Side-chain substitutions in a nanobody against a bulb-type lectin domain protein

The starting design was a 112-residue nanobody, modelled with all three of its CDR loops against strands and loops of a bulb-type lectin domain-containing protein from Mucilaginibacter.

Target sequence: MRYTIDLNKITLANGYSIEFNYKIKKTLTVHDVVIIVIDPPYDVIYNYNVFAISLTGDFLWRIGEIGSYCWESDHCPYVEAIVNENHELVLFNWCDTAVIVNYQTGQVIRTYQTK

Starting nanobody: EVQLVESGGGLVQAGGSLRLSCVASGINVRNSILAWYRQPPGNERDWVATISYHNTKYADSVKGRFTVSRDNAKNTLYLQMNSLEPEDTATYYCWDYARDIWGQGTLVTVSS

Structure prediction before any mutation:
């Protein structure tokens, strides 16, 4: 077991734990990177809700940190994360946009509409 | 409630040194990913440094001059700033990565 989730808290195998603002909605491990999607309340604009850490608890990135494409005035938090057939990390936001992200750096590679 | 309170800012001559403190409450600095950001007058906040479980990372502009450390007994994050330049003039903030909480900031002014 690489890590455990309890509400807003992730606990890693080495005993290190991190508590987020909101419940952890989804996690995904891509190689040695843990992708964490938290679930902000509907009435809060919180679009930078995807975080990445190493399996030992080191900071890697947060969505929107480098080369930001932030929609701060819109309610578009991320709601899902997958790895596609090309081994790319894909994030889906509330606003029908898929965002392909470099899993090591958090850099947005490209986007496309899902509806 | 989680709070971050910065202190130690002030006026310093170019080439000088200053140590900033960020005292945390409601969290354990040992178990937190924490960062320093700075906001030069009239500009946006720029990342300075991040300390995590194993690693410390620095912006290229401060590498070799700034050092981040923490004192778990005092629940305090430090930023040691050496060889200060006028370009380092800014309000310095500490930030909790996971909780997205900022301190109030402490002003550093580096004179020629």

Residues are numbered sequentially along each chain, without an antibody numbering scheme. CDR1 lay against target Y16, while binder residues 52 to 55 of CDR2 gathered around target D58. Binder I33, T50, S52 and Y97 all touched target F59. In CDR3, A98 rested on target F20, and R99 and D100 formed salt bridges with target E19 and R62, respectively.

Every structure here, and every gain, loss or tie, was computed rather than measured. Each variant was made from and compared with the best design so far, called the template.

1. Y53->H + H54->T pushed predicted binding upward. Like the tyrosine, H53 lay against target Y16, but it also reached target G57 and hydrogen-bonded to the backbone of target T56. Binder T54 gave up contact with T56 and added a hydrogen bond to target D58. The extra polar bonding may explain the gain, though neither substitution was tested alone. This variant became the template.

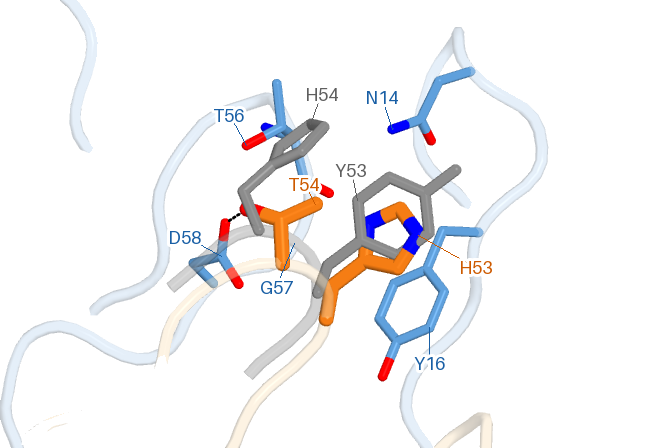
Y53->H + H54->T beside target Y16, T56, G57 and D58, with old side chains gray, new ones orange and target residues blue. These views use one predicted model apiece and draw its polar contacts as dashes; the text goes by what most predictions agree on, which may be fewer bonds.

2. The S32->L + H53->K variant was dropped, as it was predicted to bind far worse. In the template, S32 only grazed target Y16, whereas H53 engaged both Y16 and the target's T56 to D58 loop. The variant could not be placed reliably, so the loss of the histidine's contacts is only a possible cause.

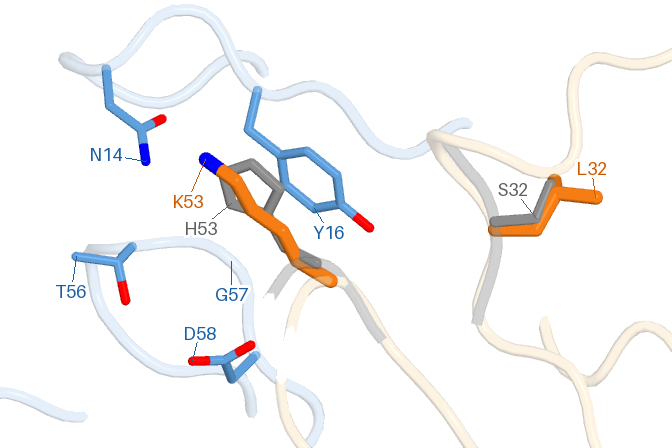
H53->K + S32->L, with target Y16, T56, G57 and D58.

3. The sequence containing R30->V + H53->E + R99->T was predicted to bind far more loosely, and gave no dependable complex. It removed the arginine paired with target E19 and put an acid where H53 had adjoined target D58. Either change could have been unfavorable on this acidic surface.

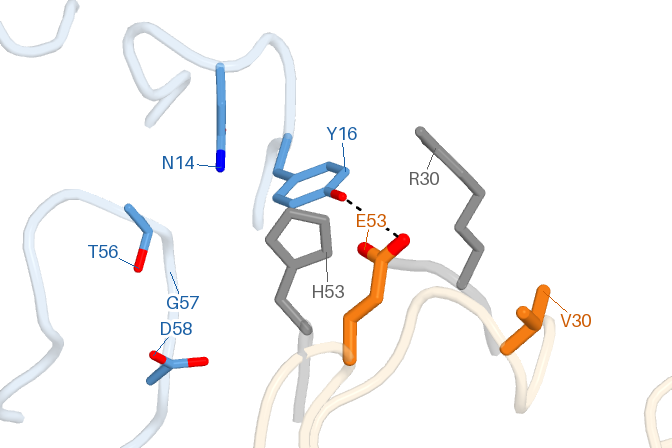
H53->E + R30->V, with target N14, Y16, T56 and D58.

4. S52->D sent predicted binding sharply downward. The serine had fitted against target D58 and F59, hydrogen-bonding to the former and to the backbone of the latter. No trustworthy structure emerged, but replacing a hydroxyl with a carboxylate probably turned attraction to D58 into repulsion.

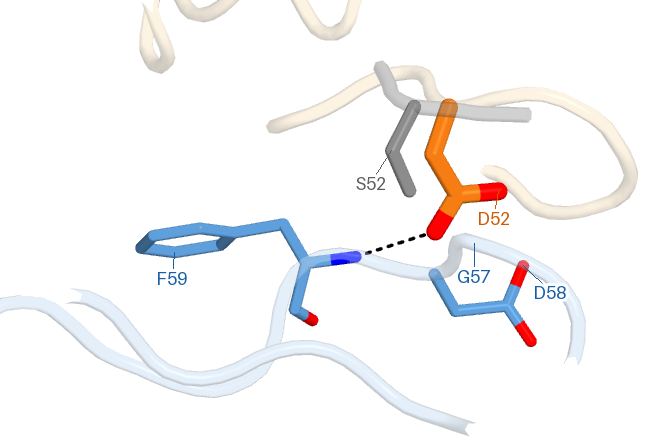
S52->D beside target G57, D58 and F59.

5. The K57->V variant brought no predicted gain or loss, and was not carried forward. The lysine had only brushed target F59 and L60, and the valine made no lasting contact, suggesting that this side chain contributed little in this template.

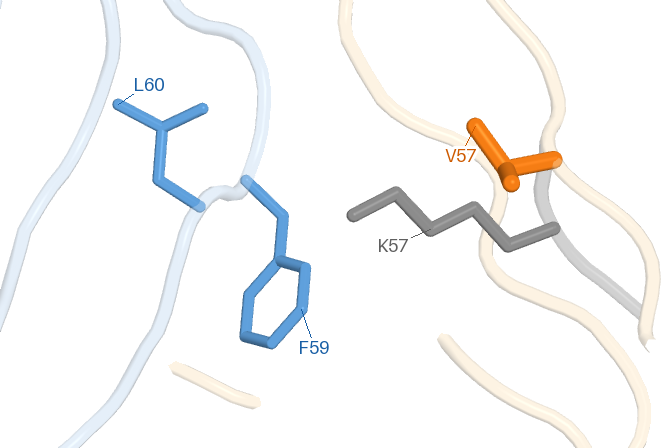
K57->V near target F59 and L60.

6. The sequence containing S52->R + R99->M was expected to bind much more loosely. It lacked both the hydroxyl that bonded to target D58 and the charge that paired with target E19, and its placement was uncertain. Arginine might seem a good partner for D58, but it may have been too long for the serine's position.

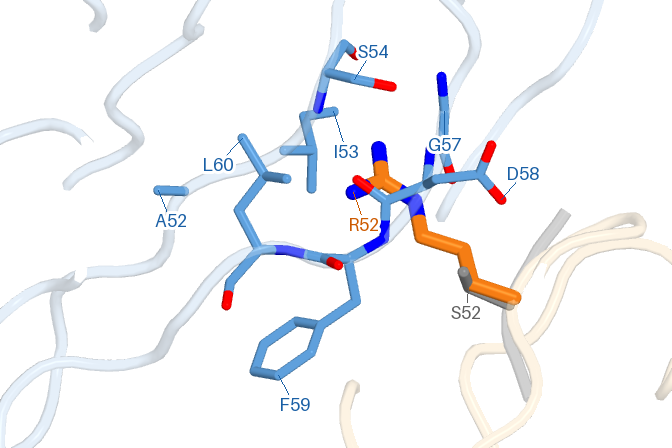
S52->R laid onto the template's pose, with target G57, D58, F59 and L60.

7. S52->Y pushed predicted binding steeply downward, leaving no reliable docking arrangement. Tyrosine retains a hydroxyl but carries it at the far end of a large ring, where it probably could not reproduce the serine's close bonds to target D58 and F59.

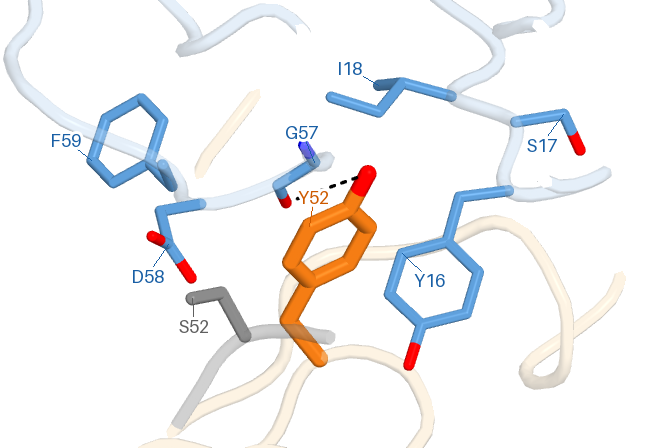
S52->Y, with target Y16, I18, D58 and F59.

8. The A98->I variant was a keeper, predicted to bind far better. Alanine had reached only target F20, whereas isoleucine pressed against target F20, N21 and F51 and made a backbone hydrogen bond to target Y46. The larger hydrophobic group apparently filled space beside the two phenylalanines. Elsewhere, binder N31 gained contacts with target S17 and E19, while binder R99 lost its salt bridge to E19. This variant became the template.

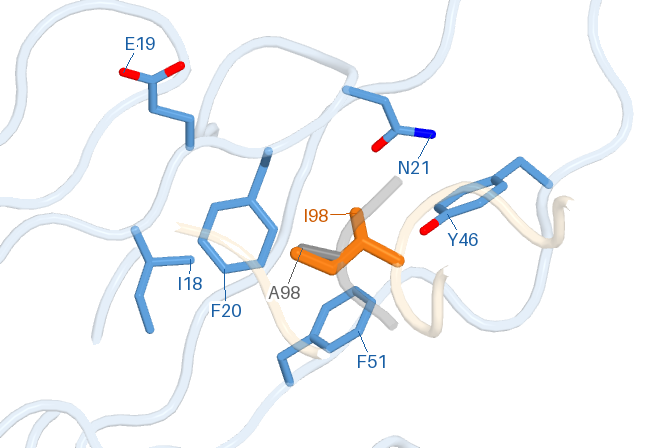
A98->I among target F20, N21, Y46 and F51.

9. The sequence containing H53->I was predicted to bind more loosely. Isoleucine kept contact with target Y16 and reached target I18, but lost the histidine's hold on target T56, G57 and D58. Added hydrophobic contact seemingly did not repay the hydrogen bonds lost at this position.

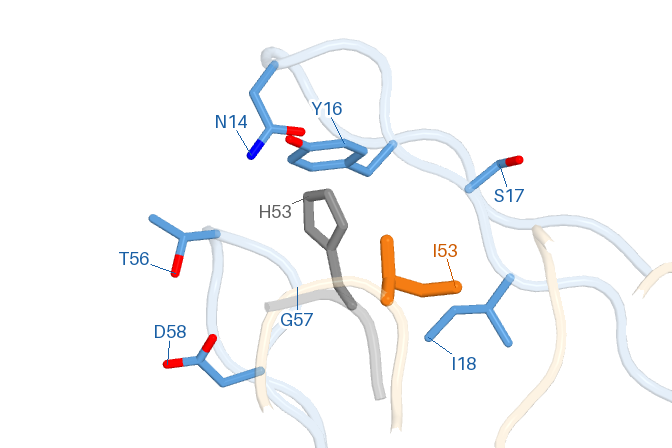
H53->I, with target Y16, I18, T56, G57 and D58.

10. S52->K + D100->R drove predicted binding far downward, and no credible complex formed. Lysine put a long chain in the serine's place beside target D58, while arginine replaced the acid paired with target R62. Crowding and charge repulsion were both plausible, but their effects could not be separated.

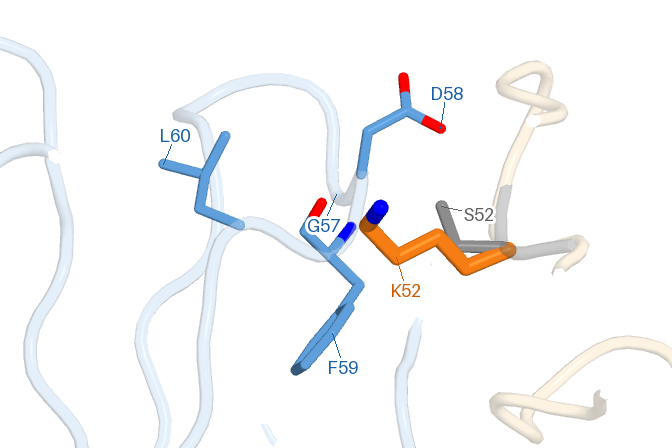
S52->K laid onto the template's pose, with target G57, D58, F59 and L60.

11. The S52->R + I98->L variant was dropped, with far worse predicted binding and no settled orientation. Leucine might have fitted target F20 and F51 differently from isoleucine. However, every earlier replacement of binder S52 had fared as badly, so this result said little about leucine.

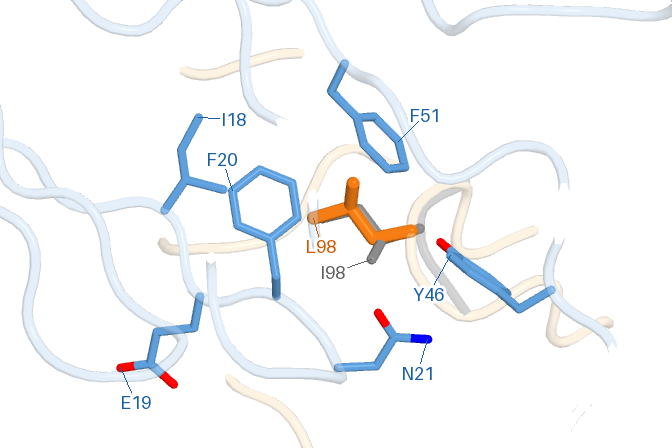
I98->L laid onto the template's pose, with target F20, N21, Y46 and F51.

12. The sequence containing S32->K + H53->Y + N55->A was computed to bind far more loosely. Binder K32 found no stable partner, and A55 preserved the asparagine's contacts with target D58. Binder Y53 still touched target Y16 but lost target G57 and the bond to the T56 backbone. CDR1 also lost its contacts with target S17, so weakening in both binder loops may have contributed.

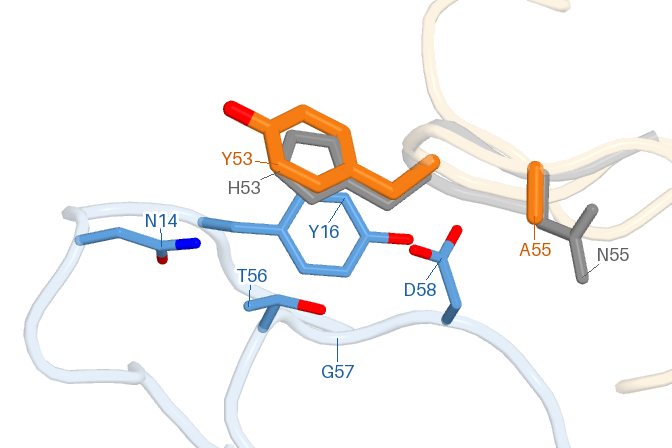
H53->Y + N55->A, with target Y16, T56, G57 and D58.

13. S32->V + H53->W pushed predicted binding strongly downward. The valine only skimmed target E19. Tryptophan lay on target Y16 and bonded to the backbone of target S17, but let go of the T56 to D58 loop. Binder S52 also lost its hydrogen bond to target D58, suggesting that the bulky ring may have disturbed its neighbor.

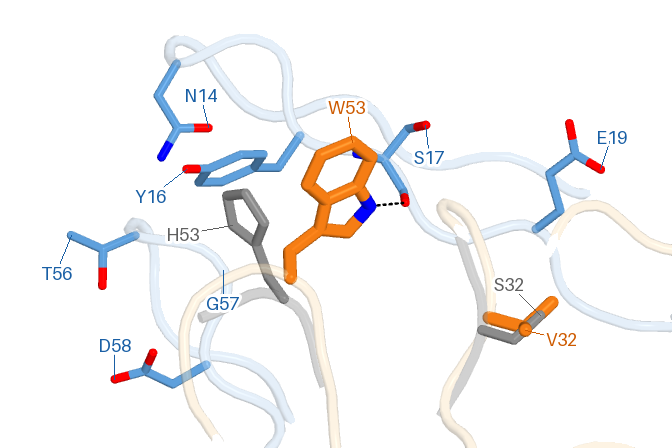
H53->W + S32->V, with target Y16, S17, E19 and D58.

14. The R30->G + H53->Y + I98->V variant was set aside, being predicted to bind worse. Glycine maintained the backbone bond to target Y16. Tyrosine again lacked the contacts with target T56 and G57, and the shorter valine reached target F20 and F51 but no longer N21. Either loss could have mattered.

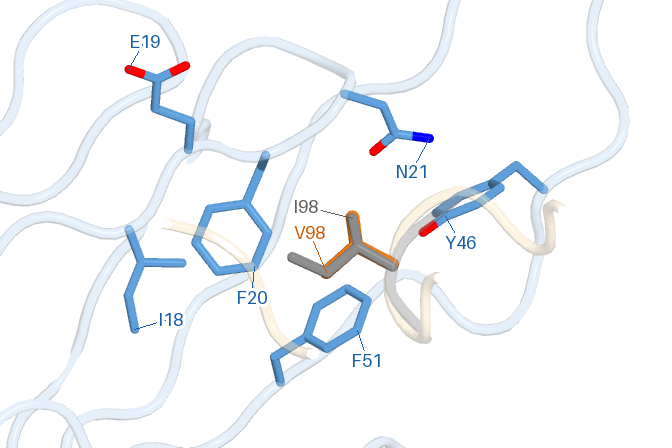
I98->V among target F20, N21, Y46 and F51.

15. The sequence containing S52->I + Y97->H was modelled as binding more loosely. Isoleucine fitted against target I18, D58 and F59 without the serine's hydrogen bonds, and binder H53 lost its bond to target T56. Binder H97 retained the tyrosine's contacts and also leaned on target R62. Position 52 thus looked the likelier cause, although here a larger residue could be accommodated.

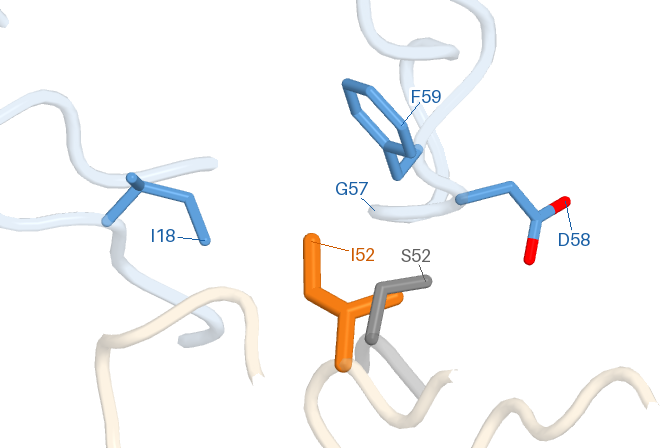
S52->I beside target I18, G57, D58 and F59.

16. N31->H moved predicted binding essentially nowhere, and the template kept its asparagine. Histidine preserved the bonds to the backbone of target S17 and E19, adding another hydrogen bond to S17 and packing against E19. The contacts did not explain why these additions brought no benefit.

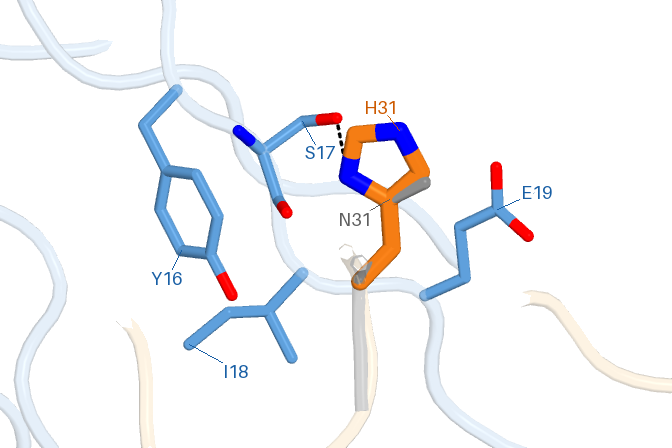
N31->H alongside target Y16, S17, I18 and E19.

17. The R30->Y + N55->S + D100->E variant was kept, as it was predicted to bind better. Binder Y30 retained the backbone bond to target Y16 and now also rested against that residue. Binder S55 met target D58 as the asparagine had. The longer E100 preserved the salt bridge to target R62 while lying against both R62 and target Y46. Elsewhere, binder T50 and K57 gained contacts with target F59, though N31 and H53 each lost some contact. Added packing may explain the gain, but no single substitution could be credited.

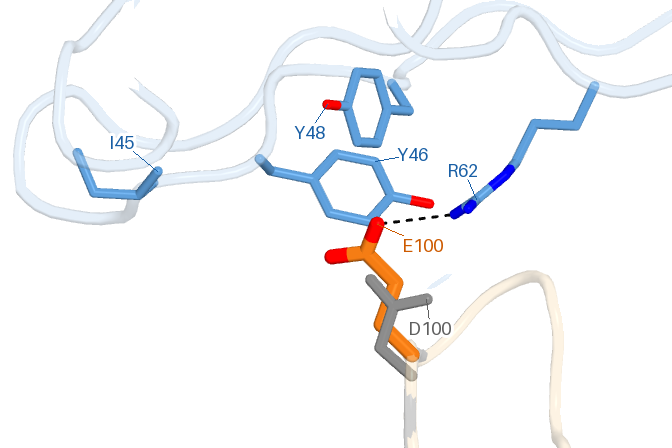
D100->E, with target I45, Y46, Y48 and R62.

This last variant was the best overall, with a confidently modelled interface and far better predicted binding than the start. It carried R30->Y + Y53->H + H54->T + N55->S + A98->I + D100->E.

Final nanobody: EVQLVESGGGLVQAGGSLRLSCVASGINVYNSILAWYRQPPGNERDWVATISHTSTKYADSVKGRFTVSRDNAKNTLYLQMNSLEPEDTATYYCWDYIREIWGQGTLVTVSS

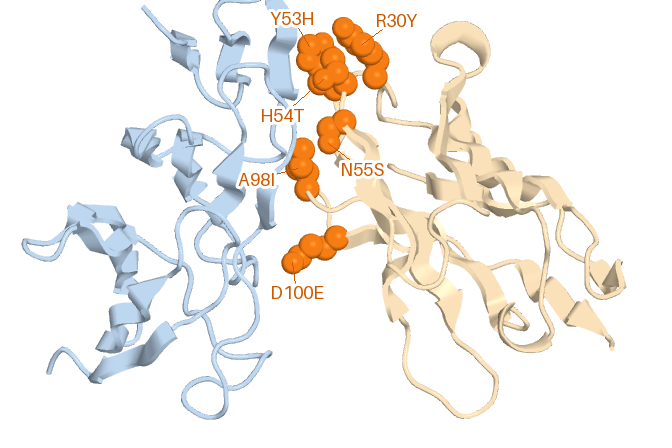
The whole final complex, with the target pale blue, the binder pale orange and side chains that differ from the start as orange spheres.

Against this target, the predictions favor a compact, polar CDR2 that hydrogen-bonds to target T56, D58 and F59. They favor serine at binder position 52 and histidine at 53, accompanied in the best design by threonine at 54 and serine at 55. In CDR3, they favor a branched hydrophobic residue at 98 against target F20 and F51, where isoleucine gave the only gain traceable to one substitution. The best model also has an aromatic residue at binder position 97 against target F59, an acid at 100 facing target R62, and tyrosine at 30 against target Y16, although none of these was tested alone. Binder positions 31 and 57 each tolerated the one replacement tried.

The predictions argue against charged or bulky residues at binder position 52, and against replacements at 53 that give up the bond to the target's T56 backbone. Less certainly, they also argue against shortening I98 or placing a positive charge opposite target R62.